The binder covers a mostly helical surface where lysines and arginines lie beside a few nonpolar side chains. This surface belongs to an RNA polymerase sigma factor 70 region 4 type 2 domain-containing protein from Alphaproteobacteria, and the binder is an antibody Fv. All structures and binding changes here are computed by a model, not measured.

Target sequence: METVADSVDDLVLIDESPDQERIAIGKSRLEHLTAGFQRLDPKTRAIVQGRRVDGLSTREVALREGVSVSAVEKRLAKAMLFLSAWMRNF

Starting design: VH: QVELVQSGAEVKKPGESLKISCKGSGYTFTDDEIGWVRQAPGKGLEWMGEIDPDPSIIEYSPSFQGQVTISADKSISTAYLQWSSLKASDTAMYYCARQDLFTKYMDYWGQGTLVTVSS VL: DIALTQPASVSGSPGQSITISCTGTSSDGGKIGFASWYQQHPGKAPKLMIYENSKRPSGVSNRFSGSKSGNTASLTISGLQAEDEADYYCSSGDDKTGYVVFGGGTKLTVL

Predicted complex (target, then binder):
């Protein structure tokens, strides 16, 4: 699974001292994030992928997905809230 | 208080059309989906499909694709389930429920609309 | 598409604990998503008892608890009471297609 939006990456601790325990925690946190991303419905996953991973504008995602700009904005906002809450449970 | 109020019971003959309604109140109608659930007499619950009313994104269970039409009018906070030609096998209780967009749980249910289709 | 299998019936005596299982099987490699559980008394609409595997809505007794392990969700009812006698349904989204599925239902009898 590709990593999700930059805002979720901002939840990662910025400890600059990697060791085996820190590396294992980082991998486990990424696995947890990937699981949360997979819990989104397929349409919403495609929207998040386009906007946060593929670097497309909201309008470009709307065109690609065949939905309105407001649909993209609504789904993106709700997905970010969901993923933030999901990561707090890690 | 969140409430979903469905239209009243219907008695129809095969081949007739029908549109039943589900009006939401006490919440922002466009924040959540409406799911439609069928329960044939003495049987279990079957998910028929869902609508996200704004944007209007509709999904159908494969078992019901082409059999019914789901729609909504967000200006009056109402979702609809519609048949163009009823069959006797459409006799069932039909529920609408407020459905979470992502995790799909249904926290508030309408009272149900009993549809009876008989000769 | 996924299918959810529940036992047809389960019984217990007042004060006991019972567990109802809900197991997903798949024709397309999909897995069950978040599980939810519904209680239905005769002639009434279903009522949400557990959502997102283990969360209880406001107003639902803490005698009801839920869990999920792999493709099996479980509803546990402790301290059984006569009013717990009802049909119980699990539900989940298919994580591949997004379709929602209900289990076949379990009739709980309190003896």
């Amino acid at each position: 699974m590709e990593t999700v939006a930059d805002s979720v990456d901002d939840l990662v601790l910025i400890d600059e001292s990697p060791d085996q325990e820190r590396i294992a925690i980082g991998k486990s946190r990424l696995e947890h994030l990937t699981a949360g991303f997979q819990r989104l419905d397929p349409k919403t996953r495609a929207i998040v992928q386009g906007r946060r991973v593929d670097g497309l504008s909201t309008r470009e995602v709307a065109l690609r997905e065949g939905v309105s700009v407001s649909a993209v904005e609504k789904r993106l906002a709700k997905a970010m809230l969901f993923l933030s809450a999901w990561m707090r449970n890690f | 208080q969140v409430e979903l109020v469905q239209s009243g019971a219907e008695v129809k003959k095969p081949g007739e059309s029908l549109k039943i309604s589900c009006k939401g109140s006490g919440y922002t109608f466009t924040d959540d989906e409406i799911g439609w659930v069928r329960q044939a007499p003495g049987k279990g619950l079957e998910w028929m499909g869902e609508i996200d009313p704004d944007p209007s994104i509709i999904e159908y269970s494969p078992s019901f694709q082409g059999q019914v039409t789901i729609s909504a009018d967000k200006s009056i906070s109402t979702a609809y389930l519609q048949w163009s030609s009823l069959k006797a096998s459409d006799t069932a209780m039909y529920y609408c429920a407020r459905q979470d967009l992502f995790t799909k749980y249904m926290d508030y249910w309408g009272q149900g609309t009993l549809v009876t289709v008989s000769s | 598409d996924i299918a959810l299998t529940q036992p047809a019936s389960v019984s217990g005596s007042p004060g006991q604990s019972i567990t109802i299982s809900c197991t997903g099987t798949s024709s397309d490699g999909g897995k069950i998503g978040f599980a939810s559980w519904y209680q239905q008394h005769p002639g009434k609409a279903p009522k949400l008892m557990i959502y997102e595997n283990s969360k209880r809505p406001s107003g639902v007794s803490n005698r009801f608890s839920g869990s999920k392990s792999g493709n099996t969700a479980s509803l546990t009812i402790s301290g059984l009471q006569a009013e717990d006698e009802a049909d119980y349904y699990c539900s989940s989204g298919d994580d591949k297609t997004g379709y929602v599925v209900f289990g076949g239902g379990t009739k709980l009898t309190v003896l």

Numbering is sequential along each chain. At the start, heavy-chain Thr30, Asp31, Asp52 and Asp54 make polar contacts among target Lys74, Arg75 and Lys78. Heavy-chain Leu101 and Phe102 pack around target Lys78, and light-chain Phe34 rests on target Phe82 and Trp86. Each variant is built on, and ranked against, the best design so far.

Would heavy-chain Asp54Gln disrupt binding to the target?

Result: Yes, predicted binding weakens, and the starting design stays. In CDR-H2, the aspartate makes a backbone hydrogen bond with target Lys74. Glutamine removes a negative charge beside that lysine, but the variant cannot be placed reliably on the target, so the cause is uncertain.

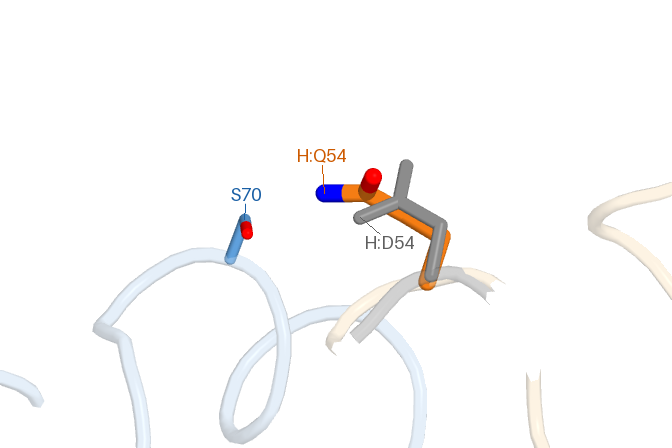
Heavy-chain Asp54Gln is overlaid on the earlier pose near target Ser70, with the old side chain gray, the new one orange and the target blue. The close-ups each come from a single predicted structure, whose polar contacts are dashed; the discussion ignores those that don't recur across predictions.

What happens to binding in the heavy-chain Asp54Arg + Phe102Val variant?

Result: It likely stays put, and neither replacement is kept. Arginine retains the backbone hydrogen bond with target Lys74, despite their like charges, and adds a hydrogen bond to target Ser70. In CDR-H3, phenylalanine touches target Leu40, Thr44, Lys78, Ala79 and Phe82, whereas valine reaches only Lys78. Gains, including new packing on target Val67 and Asp41, may offset that loss.

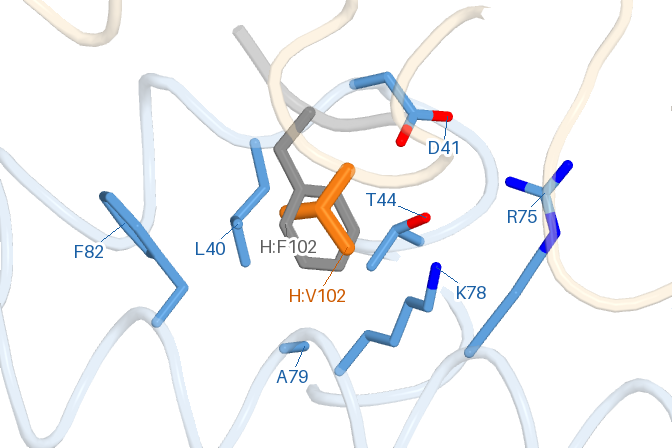
Heavy-chain Phe102Val is shown with target Leu40, Thr44, Lys78, Ala79 and Phe82.

How does heavy-chain Pro55Val + Ile57Asp look for binding?

Result: Very promising: predicted binding improves greatly, and both replacements are carried forward. The pose shifts, and valine touches target Ser70, Ala71 and Lys74, where proline meets only Ala71. Isoleucine just grazes target Arg75, while aspartate forms salt bridges with it and target Lys43, although heavy-chain Asp52 loses its own bridge to Arg75. Both packing and charge pairing plausibly help, but their shares cannot be separated here.

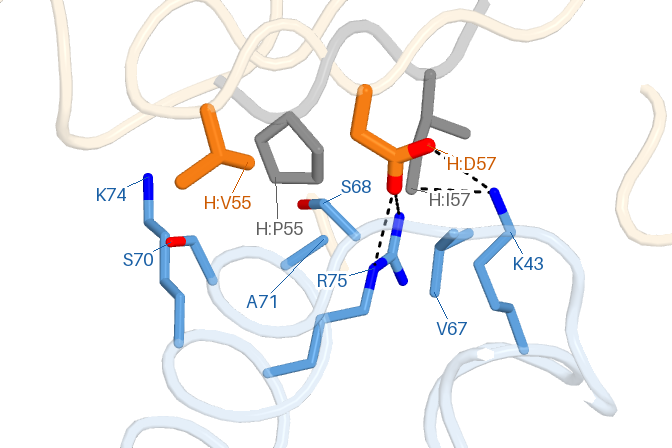
Heavy-chain Pro55Val + Ile57Asp is shown with target Lys43, Ser70, Ala71, Lys74 and Arg75.

After heavy-chain Leu101Ile, does the binder attach better than before?

Result: No, it is predicted to attach about as before, so leucine stays. Both side chains lie against target Arg75 and Lys78, whose long hydrocarbon stems seem to accept either branching pattern.

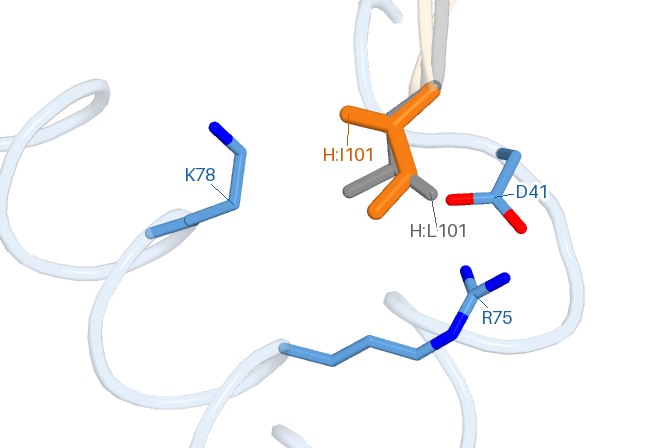
Heavy-chain Leu101Ile is shown with target Asp41, Arg75 and Lys78.

Would heavy-chain Thr103Arg disrupt binding to the target?

Result: Yes, modelled binding declines, and threonine is retained. This CDR-H3 position trades a faint contact with target Arg39 for packing against target Phe82. Bringing another positive charge toward a basic surface may cost more than the packing returns.

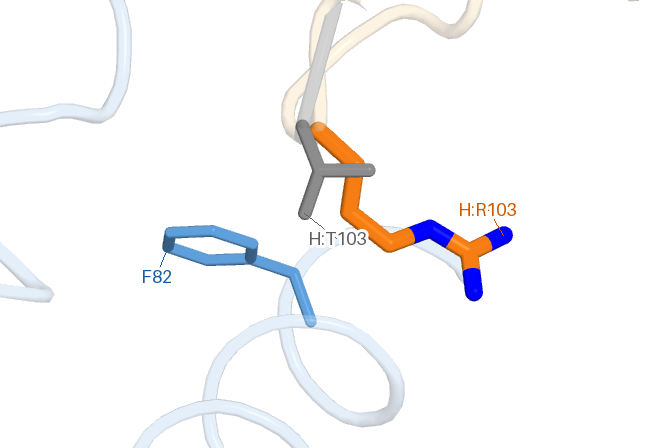
Heavy-chain Thr103Arg is shown near target Phe82, with the old binder overlaid on the new pose.

What happens to binding with heavy-chain Asp31Gln + light-chain Asp95Tyr?

Result: It likely drops sharply, and the pair is set aside. Glutamine preserves the CDR-H1 backbone hydrogen bond with target Lys78. In CDR-L3, tyrosine gives up aspartate's salt bridge and backbone hydrogen bond with target Arg45 and leans on target Ala35 and Arg39 instead. The lost bridge is a plausible cause, but both replacements remove negative charge, and either could matter.

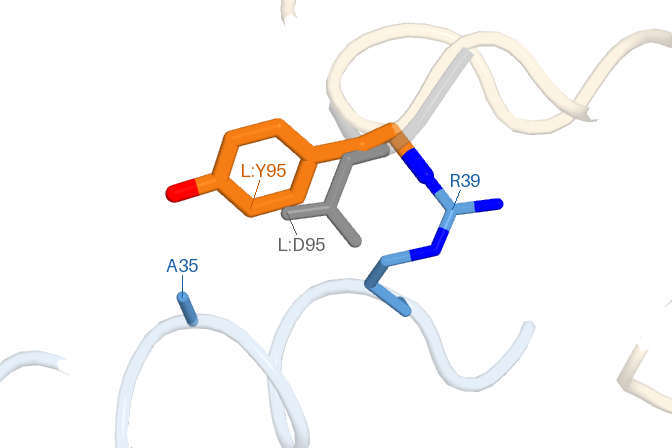
Light-chain Asp95Tyr is shown near target Ala35 and Arg39, with the old binder overlaid on the new pose.

How does heavy-chain Asp57Leu look for binding?

Result: Unremarkable, with predicted binding about unchanged, so aspartate stays. Leucine forfeits the salt bridges to target Lys43 and Arg75 and settles against target Val67. Meanwhile, heavy-chain Asp52 regains its bridge to target Arg75, and the backbones of heavy-chain Phe102 and target Asp41 form a hydrogen bond. These adjustments may compensate, suggesting that an acid here is dispensable.

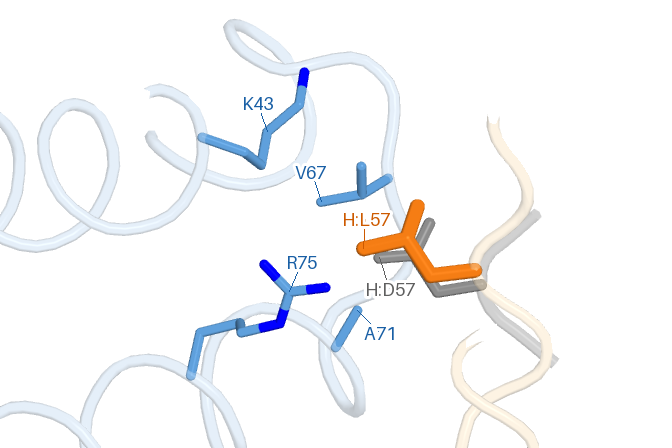
Heavy-chain Asp57Leu is shown with target Lys43, Val67, Ala71 and Arg75.

After heavy-chain Phe102Leu, does the binder attach better than before?

Result: No, it is predicted to attach far less well, and phenylalanine remains. Leucine still touches target Leu40, Thr44 and Lys78, but exchanges target Phe82 for Ala79. Salt bridges from heavy-chain Glu59 to target Lys43 and from light-chain Glu52 to target Arg39 also disappear. The ring probably fills this patch better and steadies the surrounding contacts. The earlier tolerance of valine comes with a second replacement and a different CDR-H2, so context may matter.

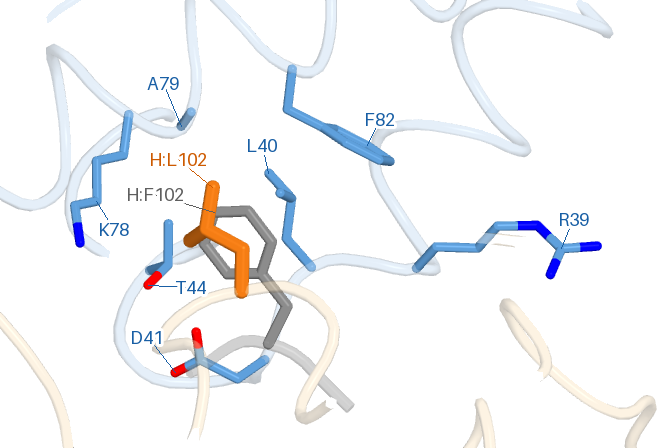
Heavy-chain Phe102Leu is shown with target Leu40, Thr44, Lys78, Ala79 and Phe82.

Would heavy-chain Leu101Met disrupt binding to the target?

Result: No, it enhances predicted binding, and methionine joins the best design so far. Like leucine, it rests on target Arg75 and Lys78, so the contacts alone do not explain the gain. Its flexible, unbranched chain may follow those stems more closely than leucine or isoleucine can.

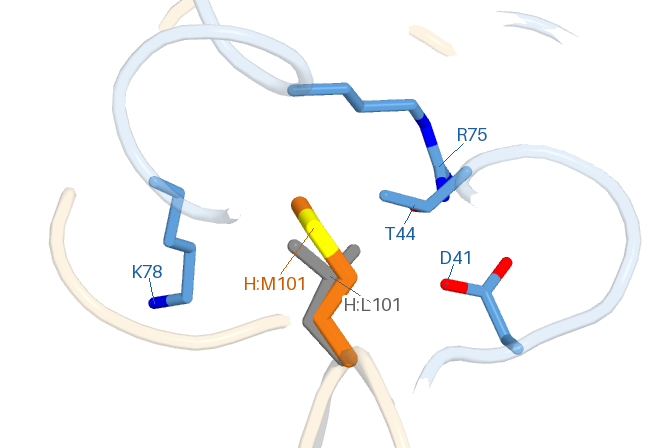
Heavy-chain Leu101Met is shown with target Asp41, Thr44, Arg75 and Lys78.

What happens to binding in the heavy-chain Lys104Thr variant?

Result: It likely falls steeply, so lysine stays. This CDR-H3 lysine sits near the like charge of target Arg75, while threonine has no lasting contact with the target. Removing that repulsion might be expected to help, and the contacts leave the loss unexplained. Lysine could be supporting the loop's shape.

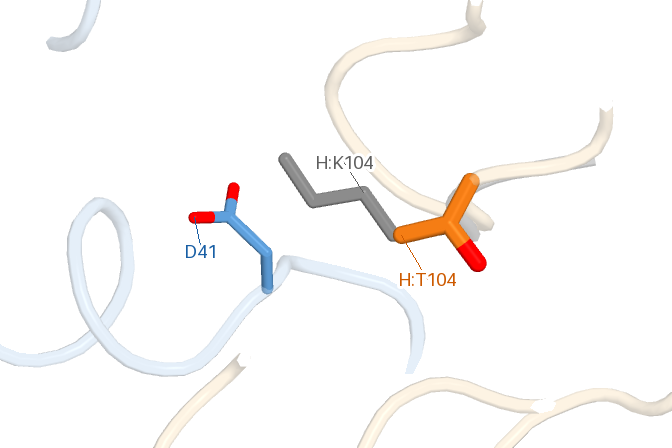
Heavy-chain Lys104Thr is shown with target Asp41.

How does heavy-chain Val55Ile + light-chain Phe34Met look for binding?

Result: Very poor; modelled binding deteriorates greatly, and neither replacement is kept. The pose shifts, with isoleucine meeting target Val67 instead of Ser70 and Ala71. In CDR-L1, methionine meets target Phe82 and Trp86 instead of Arg39. Salt bridges rearrange too, with heavy-chain Glu33 losing target Arg75 and heavy-chain Asp57 losing target Lys43 as others form. Either replacement could drive the shift.

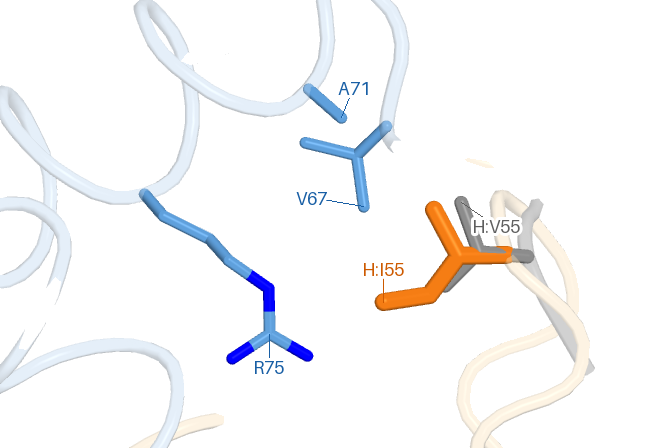
Heavy-chain Val55Ile is shown near target Val67, Ala71 and Arg75, with the old binder overlaid on the new pose.

After heavy-chain Val55Tyr + Phe102Tyr, does the binder attach better than before?

Result: No, it is expected to attach much less well, and the pair is dropped. Tyrosine might crowd valine's place against target Ser70 and Ala71, or push a hydroxyl into phenylalanine's nonpolar patch by target Leu40 and Phe82. With no dependable structure for this complex, both ideas remain conjecture.

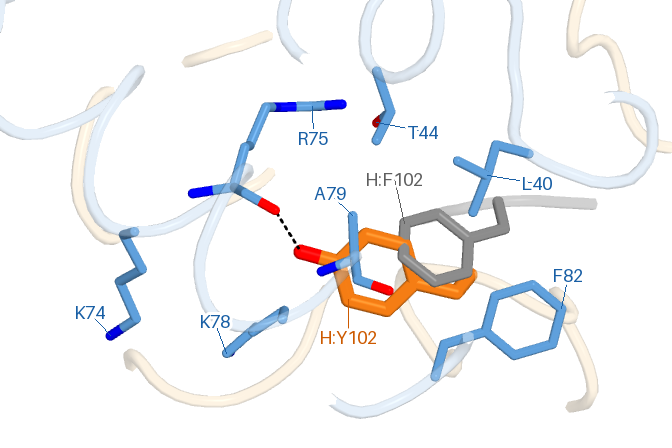
Heavy-chain Phe102Tyr is shown with target Leu40, Thr44, Lys78 and Phe82.

Would heavy-chain Met101Asp + light-chain Gly98Val disrupt binding to the target?

Result: Yes, predicted binding is severely disrupted, and the best design so far stands. Aspartate offers charge to target Arg75 and Lys78 but lacks methionine's nonpolar reach. Valine adds bulk where glycine only brushes target Pro42, and may strain its loop. The variant's placement is uncertain, and neither replacement can be singled out.

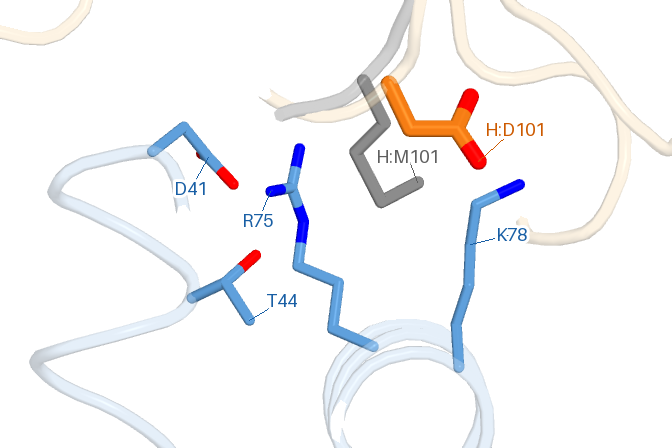
Heavy-chain Met101Asp is overlaid on the earlier pose near target Asp41, Thr44, Arg75 and Lys78.

What happens to binding with heavy-chain Asp57Ser + light-chain Phe34Ser?

Result: It likely goes far down, so both serines are discarded. The heavy-chain serine loses the bridges to target Lys43 and Arg75 and scarcely reaches Lys43. The light-chain serine loses the packing against target Arg39. Unlike the earlier leucine at heavy-chain position 57, neither finds substitute packing, which may explain their joint cost.

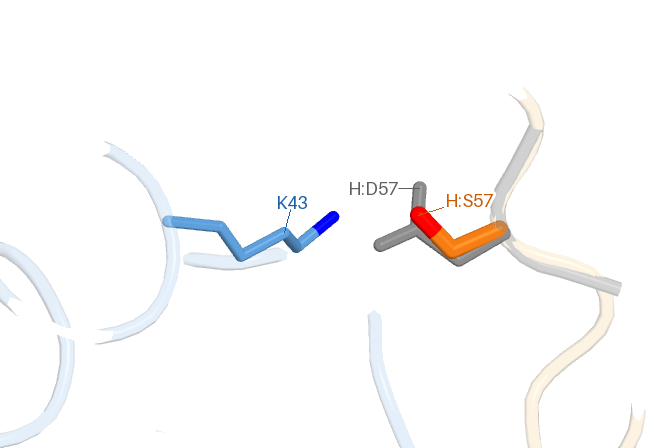
Heavy-chain Asp57Ser is shown near target Lys43, with the old binder overlaid on the new pose.

How does heavy-chain Val55Gln + light-chain Phe34Trp look for binding?

Result: Very poor; computed binding is much weaker, and the pair is not kept. Glutamine still touches target Ser70 and Ala71, while tryptophan stays on target Arg39 and adds a hydrogen bond to its backbone. Heavy-chain Asp57 slips off target Ala71, but these modest contact changes do not account for so large a decline.

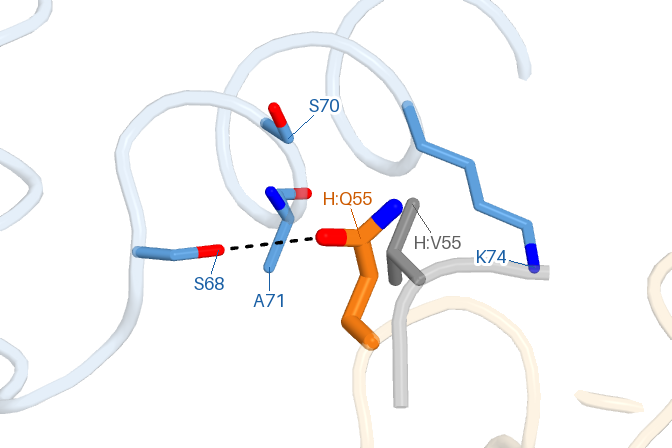
Heavy-chain Val55Gln is shown with target Ser68, Ser70, Ala71 and Lys74.

The best design overall carries heavy-chain Pro55Val + Ile57Asp + Leu101Met. It is predicted to bind far better than the start, with a confidently modelled interface.

Final design: VH: QVELVQSGAEVKKPGESLKISCKGSGYTFTDDEIGWVRQAPGKGLEWMGEIDPDVSDIEYSPSFQGQVTISADKSISTAYLQWSSLKASDTAMYYCARQDMFTKYMDYWGQGTLVTVSS VL: DIALTQPASVSGSPGQSITISCTGTSSDGGKIGFASWYQQHPGKAPKLMIYENSKRPSGVSNRFSGSKSGNTASLTISGLQAEDEADYYCSSGDDKTGYVVFGGGTKLTVL

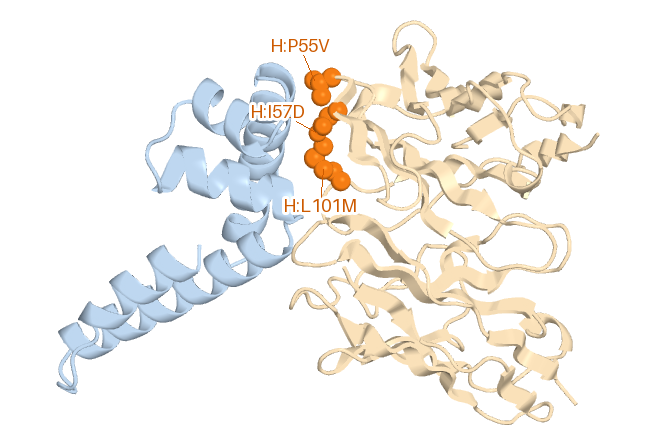
The whole final complex shows the target in pale blue and the binder in pale orange, with side chains that differ from the start as orange spheres.

The predictions favor a nonpolar CDR-H3 center surrounded by acidic residues. At that center, they prefer flexible heavy-chain Met101 along target Arg75 and Lys78, and aromatic heavy-chain Phe102 against target Leu40, Thr44, Lys78 and Phe82. Compact heavy-chain Val55 on target Ser70 and Ala71 is favored together with heavy-chain Asp57, although leucine serves about as well at position 57. Around these, heavy-chain Glu33 pairs with target Arg75, heavy-chain Asp52 and Asp54 with target Lys74, and heavy-chain Glu59 with target Lys43. Light-chain Phe34 and Glu52 meet target Arg39, and light-chain Asp95 pairs with target Arg45.

The predictions disfavor heavy-chain Asp54Gln and Thr103Arg, and more strongly heavy-chain Phe102Leu and Lys104Thr. On the less certain evidence of paired replacements, they also argue against enlarging heavy-chain Val55, making heavy-chain position 101 acidic, or replacing light-chain Phe34 or Asp95.